Interviewer: The target is a polyketide cyclase from Actinomycetota: MASLRHERQVDAPADFVWAVIRDPASIPAWFPGIVSCTVEGTRRTIRTATGLEIPEEILVSDALLRRFAYRITAPLYELHVGTIDVFALDSHSSLCVYGTTALPDTLALIVAGATKGALEEIARLAETSYHQATE

The starting nanobody, numbered sequentially along its chain: QVQLVESGGGLVQAGGSLRLSCAASGRTLSILKMGWFRQAPGKEREFVAVVVWVIDKTDYAHSVKGRFTISRDNAKNTVYLQMNSLKPEDTAVYYCAVKTIVNKKGSYDYWGQGTQVTVSS

Predicted starting complex, target first:
């Protein structure tokens, strides 16, 4: 079992970062390689640029903690939990943390490579939206 | 996506008041900001007022400051435009618009069909 974590300071308030991730259907806009998804209740199916469909379950969406957690339910994963946490640093900056815990280890490493790119895009969207909102 | 339904337009005498409403439905979790634009015959569409949904910040066109007030109802995903001290030059079609947080362009993503406001002298 591997447990991996990426973190990024974001030049936007925490609520702008949370607004990017809190809609489960927004993932194609910020996760590299995901081209579309469908959402039914707490279930999400993502579609990759390579044509894979990956089923997921939304586990946590807590606006008070600014925590989003999900799991991949595809059979190749014995275990998967993805977690995105957002922390306010001050009135104009935040810390976003993207964790992955999964089994088998090789699939956890592949996902953690992608989540680093996703974290950068989340930050970029939040910073752009904050800039546009304060102009 | 996001659907916008406007209401509250009509005919009013100069100095009167109207209240516009715009209800959003669909993927409303993605809303960054929501506001009002207007277009008079033969003129370009112009900004009127906006509320930034994420931080509850409002802004107004200079021509309407002090007369118009934008407000929101989070539970209904609805914005209101209270228009007081109306002038004939406020006559226009008023459009509701939404910009989503995932929109990478500068323009608004979704537009209502518009509601006519006519101010008689």
């Amino acid at each position: 079992m591997a447990s991996l974590r990426h973190e990024r300071q974001v030049d936007a308030p925490a609520d702008f970062v949370w607004a990017v991730i809190r809609d489960p259907a927004s993932i194609p806009a910020w996760f590299p390689g995901i081209v579309s998804c469908t959402v039914e209740g707490t279930r999400r199916t993502i579609r990759t640029a390579t044509g894979l469909e990956i089923p997921e379950e939304i586990l946590v969406s807590d606006a008070l903690l600014r925590r989003f957690a999900y799991r991949i339910t595809a059979p190749l994963y014995e275990l998967h939990v993805g977690t995105i946490d957002v922390f306010a640093l001050d009135s104009h900056s935040s810390l976003c943390v993207y964790g992955t815990t999964a089994l088998p280890d090789t699939l956890a490493l592949i996902v953690a490579g992608a989540t680093k790119g996703a974290l950068e895009e989340i930050a970029r969207l939040a910073e752009t939206s904050y800039h546009q909102a304060t102009e | 996506q996001v659907q916008l339904v406007e209401s509250g337009g009509g005919l009013v005498q100069a100095g009167g008041s109207l209240r516009l409403s715009c209800a959003a439905s669909g993927r409303t979790l993605s809303i960054l900001k929501m506001g009002w634009f207007r277009q008079a015959p033969g003129k370009e569409r112009e900004f009127v007022a906006v509320v930034v949904w994420v931080i509850d910040k409002t802004d107004y066109a200079h021509s309407v400051k002090g007369r118009f007030t934008i407000s929101r109802d989070n539970a209904k995903n609805t914005v209101y435009l209270q228009m007081n001290s109306l002038k004939p030059e406020d006559t226009a079609v008023y459009y509701c618009a939404v910009k989503t947080i995932v929109n990478k362009k500068g323009s608004y993503d979704y537009w209502g069909q518009g509601t006519q406001v006519t101010v008689s002298s």

Designer: Every structure and binding outcome here is a computer prediction, not a measurement.

Interviewer: Say what the binder edit L29K does to the interaction with the target.

Designer: It is predicted to loosen it. In CDR1, L29 rests against target D23 and makes a backbone hydrogen bond to target R22. Lysine keeps both and also lies along R22, perhaps an uncomfortable pairing of positive charges. Binder I101 loses its backbone hydrogen bond to target S129. Leucine stays.

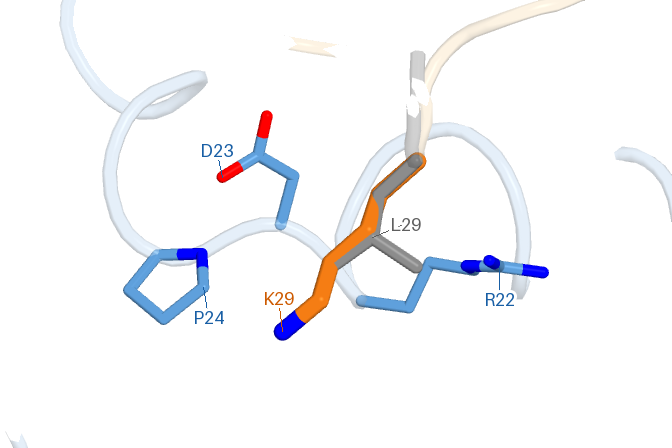
L29K beside target R22 and D23, with the old side chain gray, the new one orange and target residues blue. Throughout, dashed lines are the polar contacts of just the one model drawn; the discussion ignores those that don't recur across predictions.

Interviewer: What's the likely effect of V54I+I101V?

Designer: Likely a gain in binding, and the pair becomes the running best. In CDR2, the larger I54 keeps valine's contacts with target D15 and F16. In CDR3, the smaller V101 gives up F16 but holds target A19, V20 and S129. Binder K104 leaves target L125. The redistributed bulk may fit better, but this round can't separate the edits.

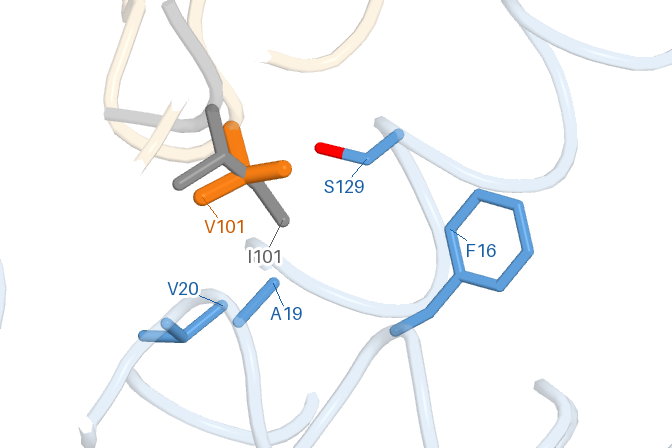
I101V with target F16, A19, V20 and S129.

Interviewer: Claim: the S30P variant is a better binder than the running best. Agree or disagree?

Designer: Disagree; it is predicted to bind far worse, with no reliable placement on the target. Binder S30 only grazes target A19 and S26, so I suspect the backbone: proline restricts it and could distort CDR1.

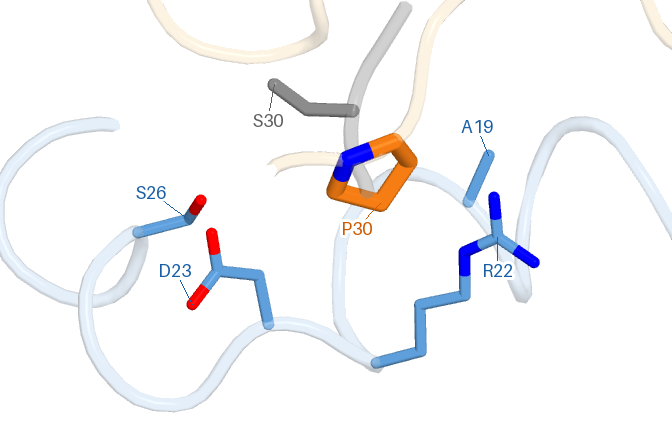
S30P laid onto the earlier design's pose, near target A19, R22, D23 and S26.

Interviewer: Is L29S a gain-of-affinity substitution?

Designer: No, it reduces predicted affinity. Serine only brushes target R22 and D23, losing leucine's snug contact and the backbone hydrogen bond. A small polar side chain probably covers too little of this surface.

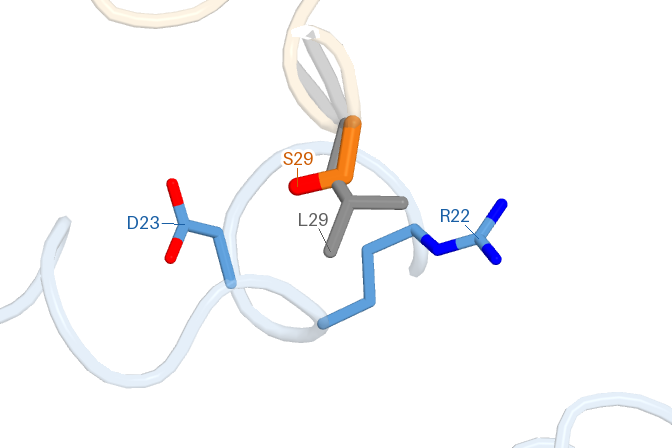
L29S next to target R22 and D23.

Interviewer: Briefly: L29R and binding?

Designer: It severely impairs predicted binding, and the complex has no trustworthy arrangement. Arginine might be expected to pair with target D23, but it also brings positive charge near target R22. With lysine and serine losing too, this position seems to prefer nonpolar leucine.

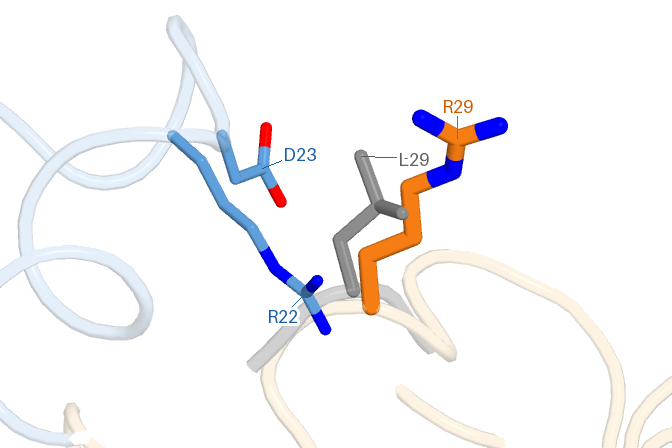
L29R superimposed on the earlier design's pose, by target R22 and D23.

Interviewer: Predict the consequence of I54D for target engagement.

Designer: Probably weaker engagement. Aspartate gains a salt bridge to target R22, but abandons target F16 and puts negative charge against target D15. Binder V101 loses contact with target S129, while binder K104 trades a hydrogen bond to the target's A29 backbone for contact with L125. The salt bridge apparently can't repay the lost hydrophobic contact.

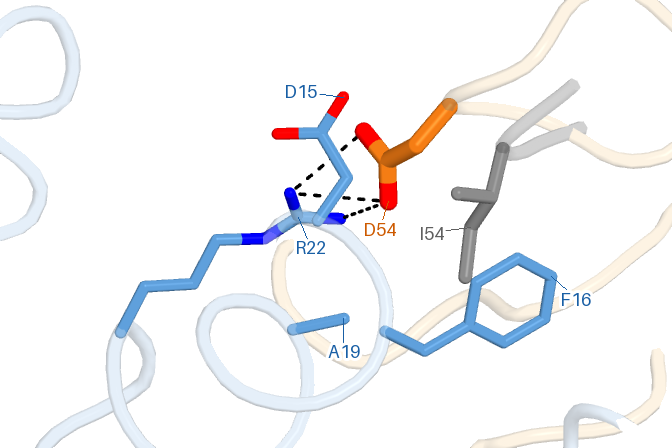
I54D among target D15, F16, A19 and R22.

Interviewer: Say what L29S+I54V does to the interaction.

Designer: It loosens it greatly in the prediction. This time binder S29 keeps the backbone bond to target R22 and hydrogen-bonds to target D23, while V54 still meets target D15 and F16. Those contacts don't explain so large a drop. Since L29S alone costs less, isoleucine's extra carbon at 54 may matter.

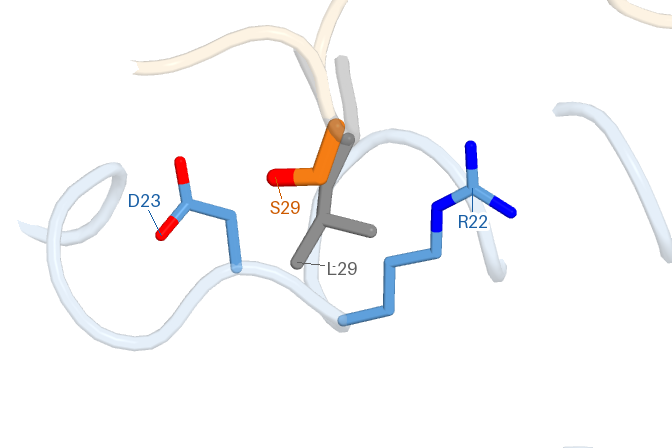
L29S, one edit of the pair, with target R22 and D23.

Interviewer: What's the likely effect of V102L?

Designer: Likely a gain in binding, so it joins the running best. Valine at this CDR3 position reaches only target A29, whereas leucine also reaches V20 and S26. Binder K104 picks up target L125. The fuller packing seems to outweigh the loss of hydrogen bonds from binder K33 and K104 to the target backbone at Q132 and A29.

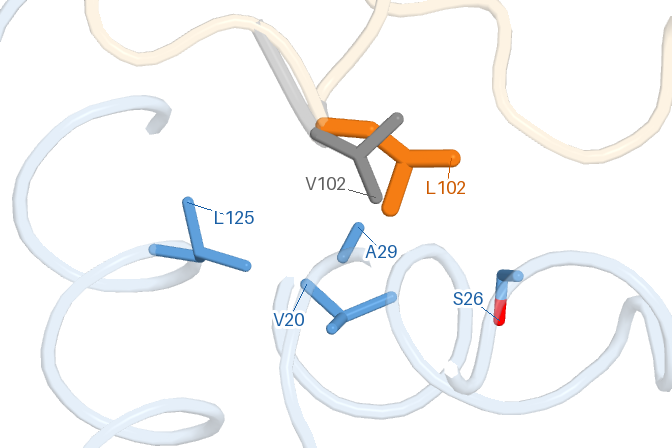
V102L amid target V20, S26, A29 and L125.

Interviewer: Claim: R27K+I55V binds better than the running best. Agree or disagree?

Designer: Disagree; the model has it binding far worse. In CDR1, R27 lies against target A25, while lysine only skims A25 and D23. In CDR2, V55 keeps isoleucine's contact with target F16, and binder K33 regains its bond to target Q132. Both edits shorten a side chain and may thin the packing, but I can't apportion the loss.

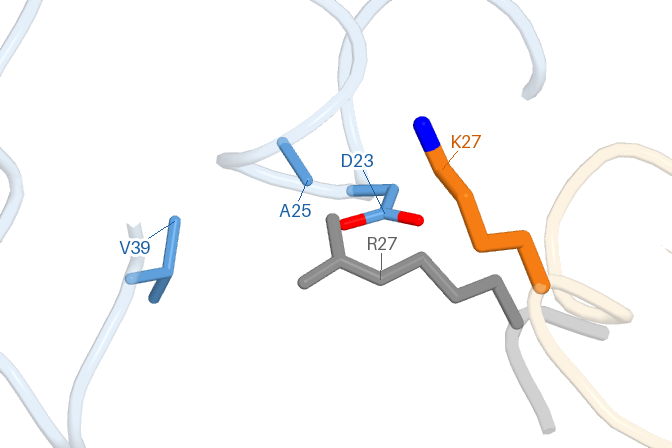
R27K with target D23, A25 and V39.

Interviewer: Is K57R a gain-of-affinity substitution?

Designer: No, predicted affinity is about unchanged. In CDR2, K57 hydrogen-bonds to the backbone of target A133. Arginine does too, adding a backbone bond and close contact with target T134, and binder K33 bonds to target Q132. These additions near the target's chain end may be too exposed to count for much. Lysine stays.

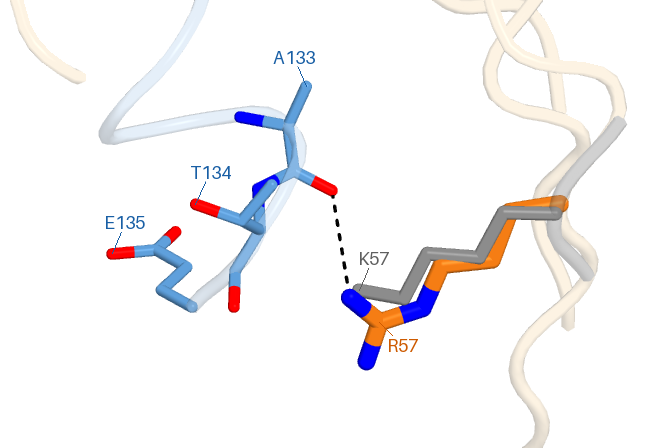
K57R alongside target A133, T134 and E135.

Interviewer: Briefly: L102E and binding?

Designer: It badly impairs modelled binding, leaving no dependable docking. Leucine sits against target V20, S26 and A29, a largely nonpolar patch. Glutamate would probably have to shed water there without an opposite charge to compensate.

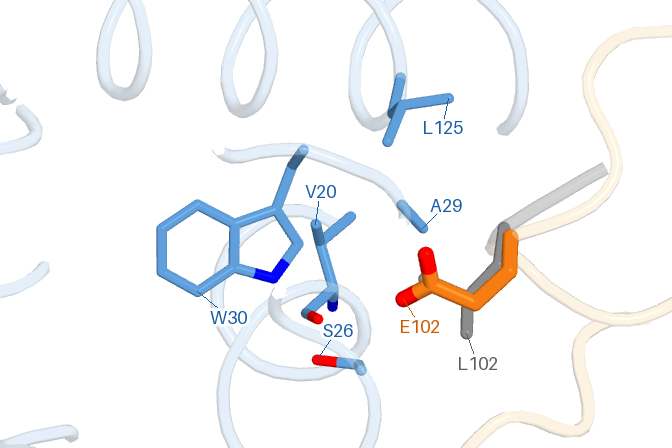
L102E placed on the earlier design's pose, facing target V20, S26, A29, W30 and L125.

Interviewer: Predict the consequence of L32P for target engagement.

Designer: Probably much weaker engagement, and the binder's position becomes uncertain. In CDR1, L32 spans target F16 and S129. Proline has less reach and no backbone NH, so it may spoil both the packing and the loop's shape.

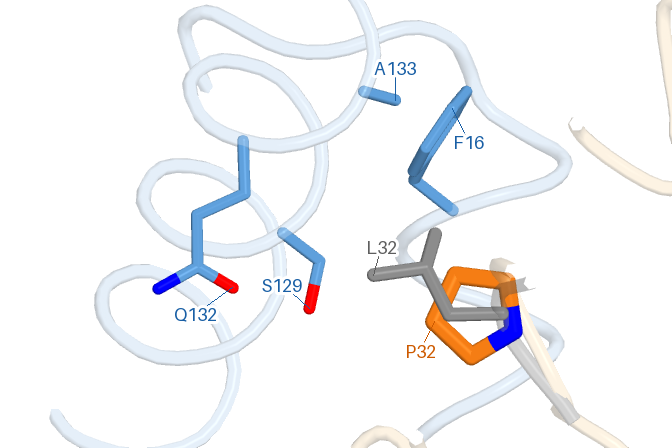
L32P overlaid on the earlier design's pose, near target F16, S129, Q132 and A133.

Interviewer: Say what V52L+V101M does to the interaction.

Designer: It is expected to loosen it sharply. In CDR2, L52 touches target A133 just as valine does. M101 reaches target F16 and keeps A19 and S129, but loses V20 and the backbone bond to S129. Binder L32 also comes off F16. Crowding is plausible, though either enlargement could be responsible.

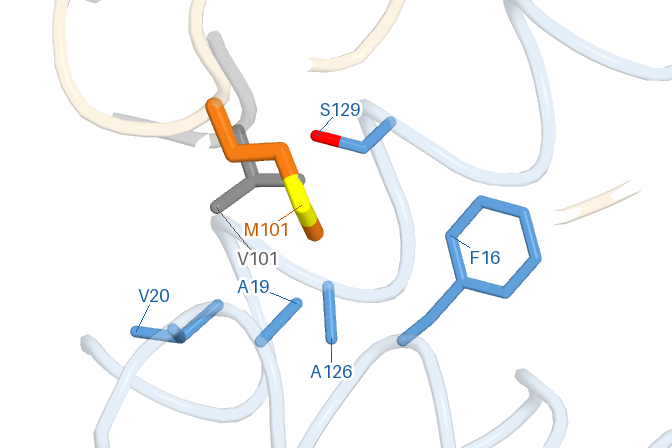
V101M with target F16, A19, V20, A126 and S129.

Interviewer: What's the likely effect of L102I+G106L?

Designer: Likely a loss in binding. I102 keeps target S26 and A29 but misses V20, perhaps because it branches closer to the backbone. Leucine at CDR3 position 106 only grazes target Q132, as glycine does, and may stiffen the loop. Binder L29 loses its backbone bond to target R22. Neither edit can be singled out.

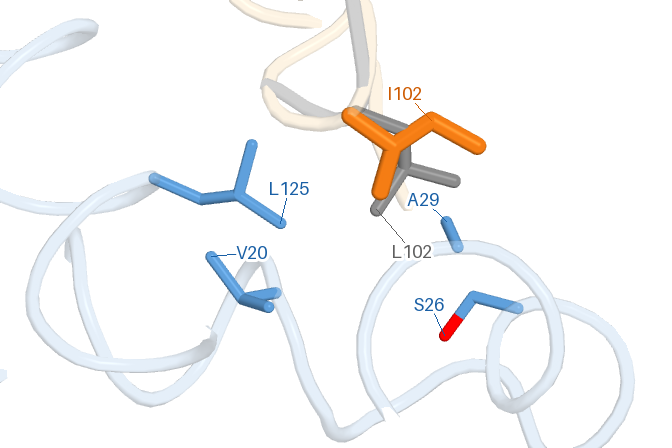
L102I facing target V20, S26, A29 and L125.

Interviewer: Claim: the N103T variant is a better binder than the running best. Agree or disagree?

Designer: Agree, it is predicted to bind better, and it becomes the running best. In CDR3, N103 has no persistent target contact, and threonine only brushes target L125. Binder K104 gains contact with target T128, while V101 loses its backbone bond to target S129. The benefit may be indirect, with branched threonine settling the loop.

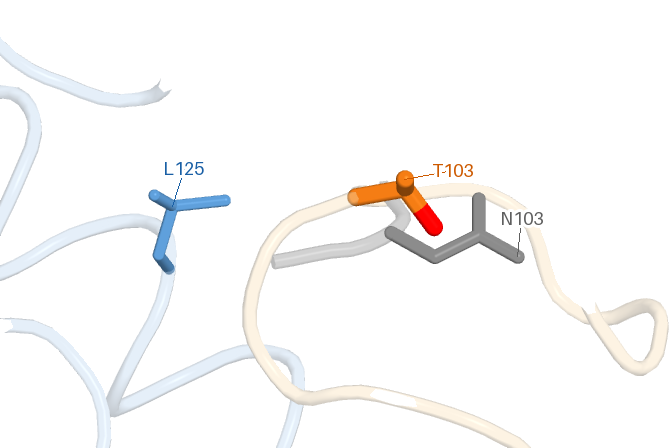
N103T near target L125.

Interviewer: Is R27A+L102F a gain-of-affinity substitution?

Designer: No, the pair reduces computed affinity. Binder A27 loses arginine's contact with target A25 and hardly meets D23. F102 keeps leucine's partners and adds target L125, and binder V101 recovers its bond to target S129. However, binder L29 no longer lies against target R22, and binder K104 loses both its salt bridge to target E121 and its contact with T128. The ring may displace K104, but the loss could equally come from R27A.

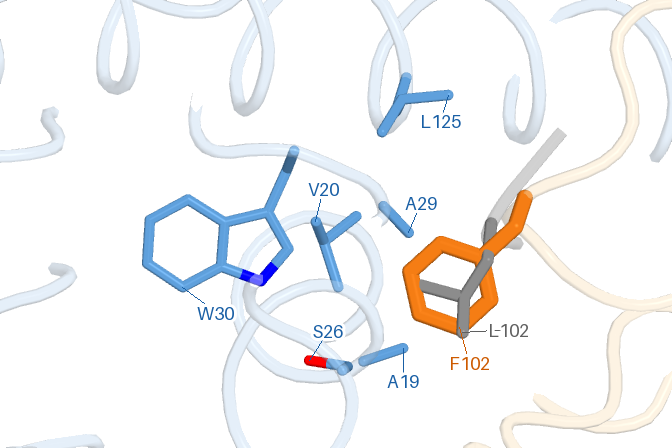
L102F surrounded by target A19, V20, S26, A29, W30 and L125.

Interviewer: Which design comes out best overall?

Designer: The one carrying V54I+I101V+V102L+N103T. It is predicted to bind far better than the start, with a confidently modelled interface: QVQLVESGGGLVQAGGSLRLSCAASGRTLSILKMGWFRQAPGKEREFVAVVVWIIDKTDYAHSVKGRFTISRDNAKNTVYLQMNSLKPEDTAVYYCAVKTVLTKKGSYDYWGQGTQVTVSS

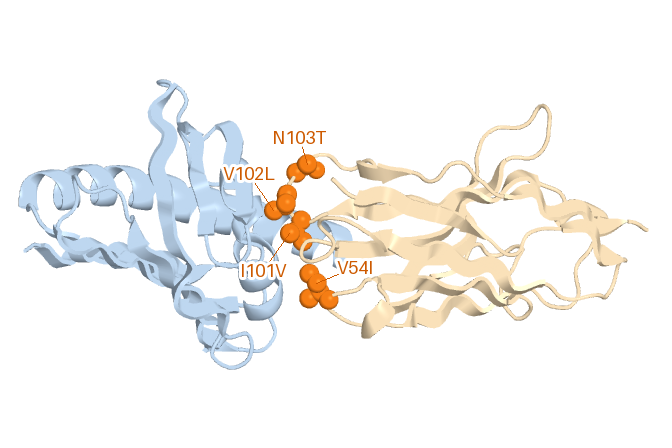
The final complex, with the target pale blue, the binder pale orange and side chains that differ from the start as orange spheres.

Interviewer: What does this target want from a binder?

Designer: The predictions favor medium-sized hydrophobic side chains across its mostly helical site. Binder L32, I54 and I55 gather around target F16, with V52 against target A133. Binder V101 meets target A19, V20 and S129, and leucine fares best at 102, covering target V20, S26 and A29.

Around that core, they favor leucine at binder 29 against target R22 and D23, and threonine at 103. Binder K104 pairs with target E121 and lies along L125 and T128, while the backbone of binder K105 bonds to target Q132. Arginine at binder 27, against target A25, looks worth keeping, though it is only ever replaced in paired edits. Position 57 accepts lysine or arginine.

They disfavor proline at binder 30 or 32, acidic side chains at 54 or 102, and lysine, arginine or serine at 29. Enlarging 52 and 101 together also fares badly. Here, an extra salt bridge or hydrogen bond seems a poor trade for well-fitted nonpolar packing.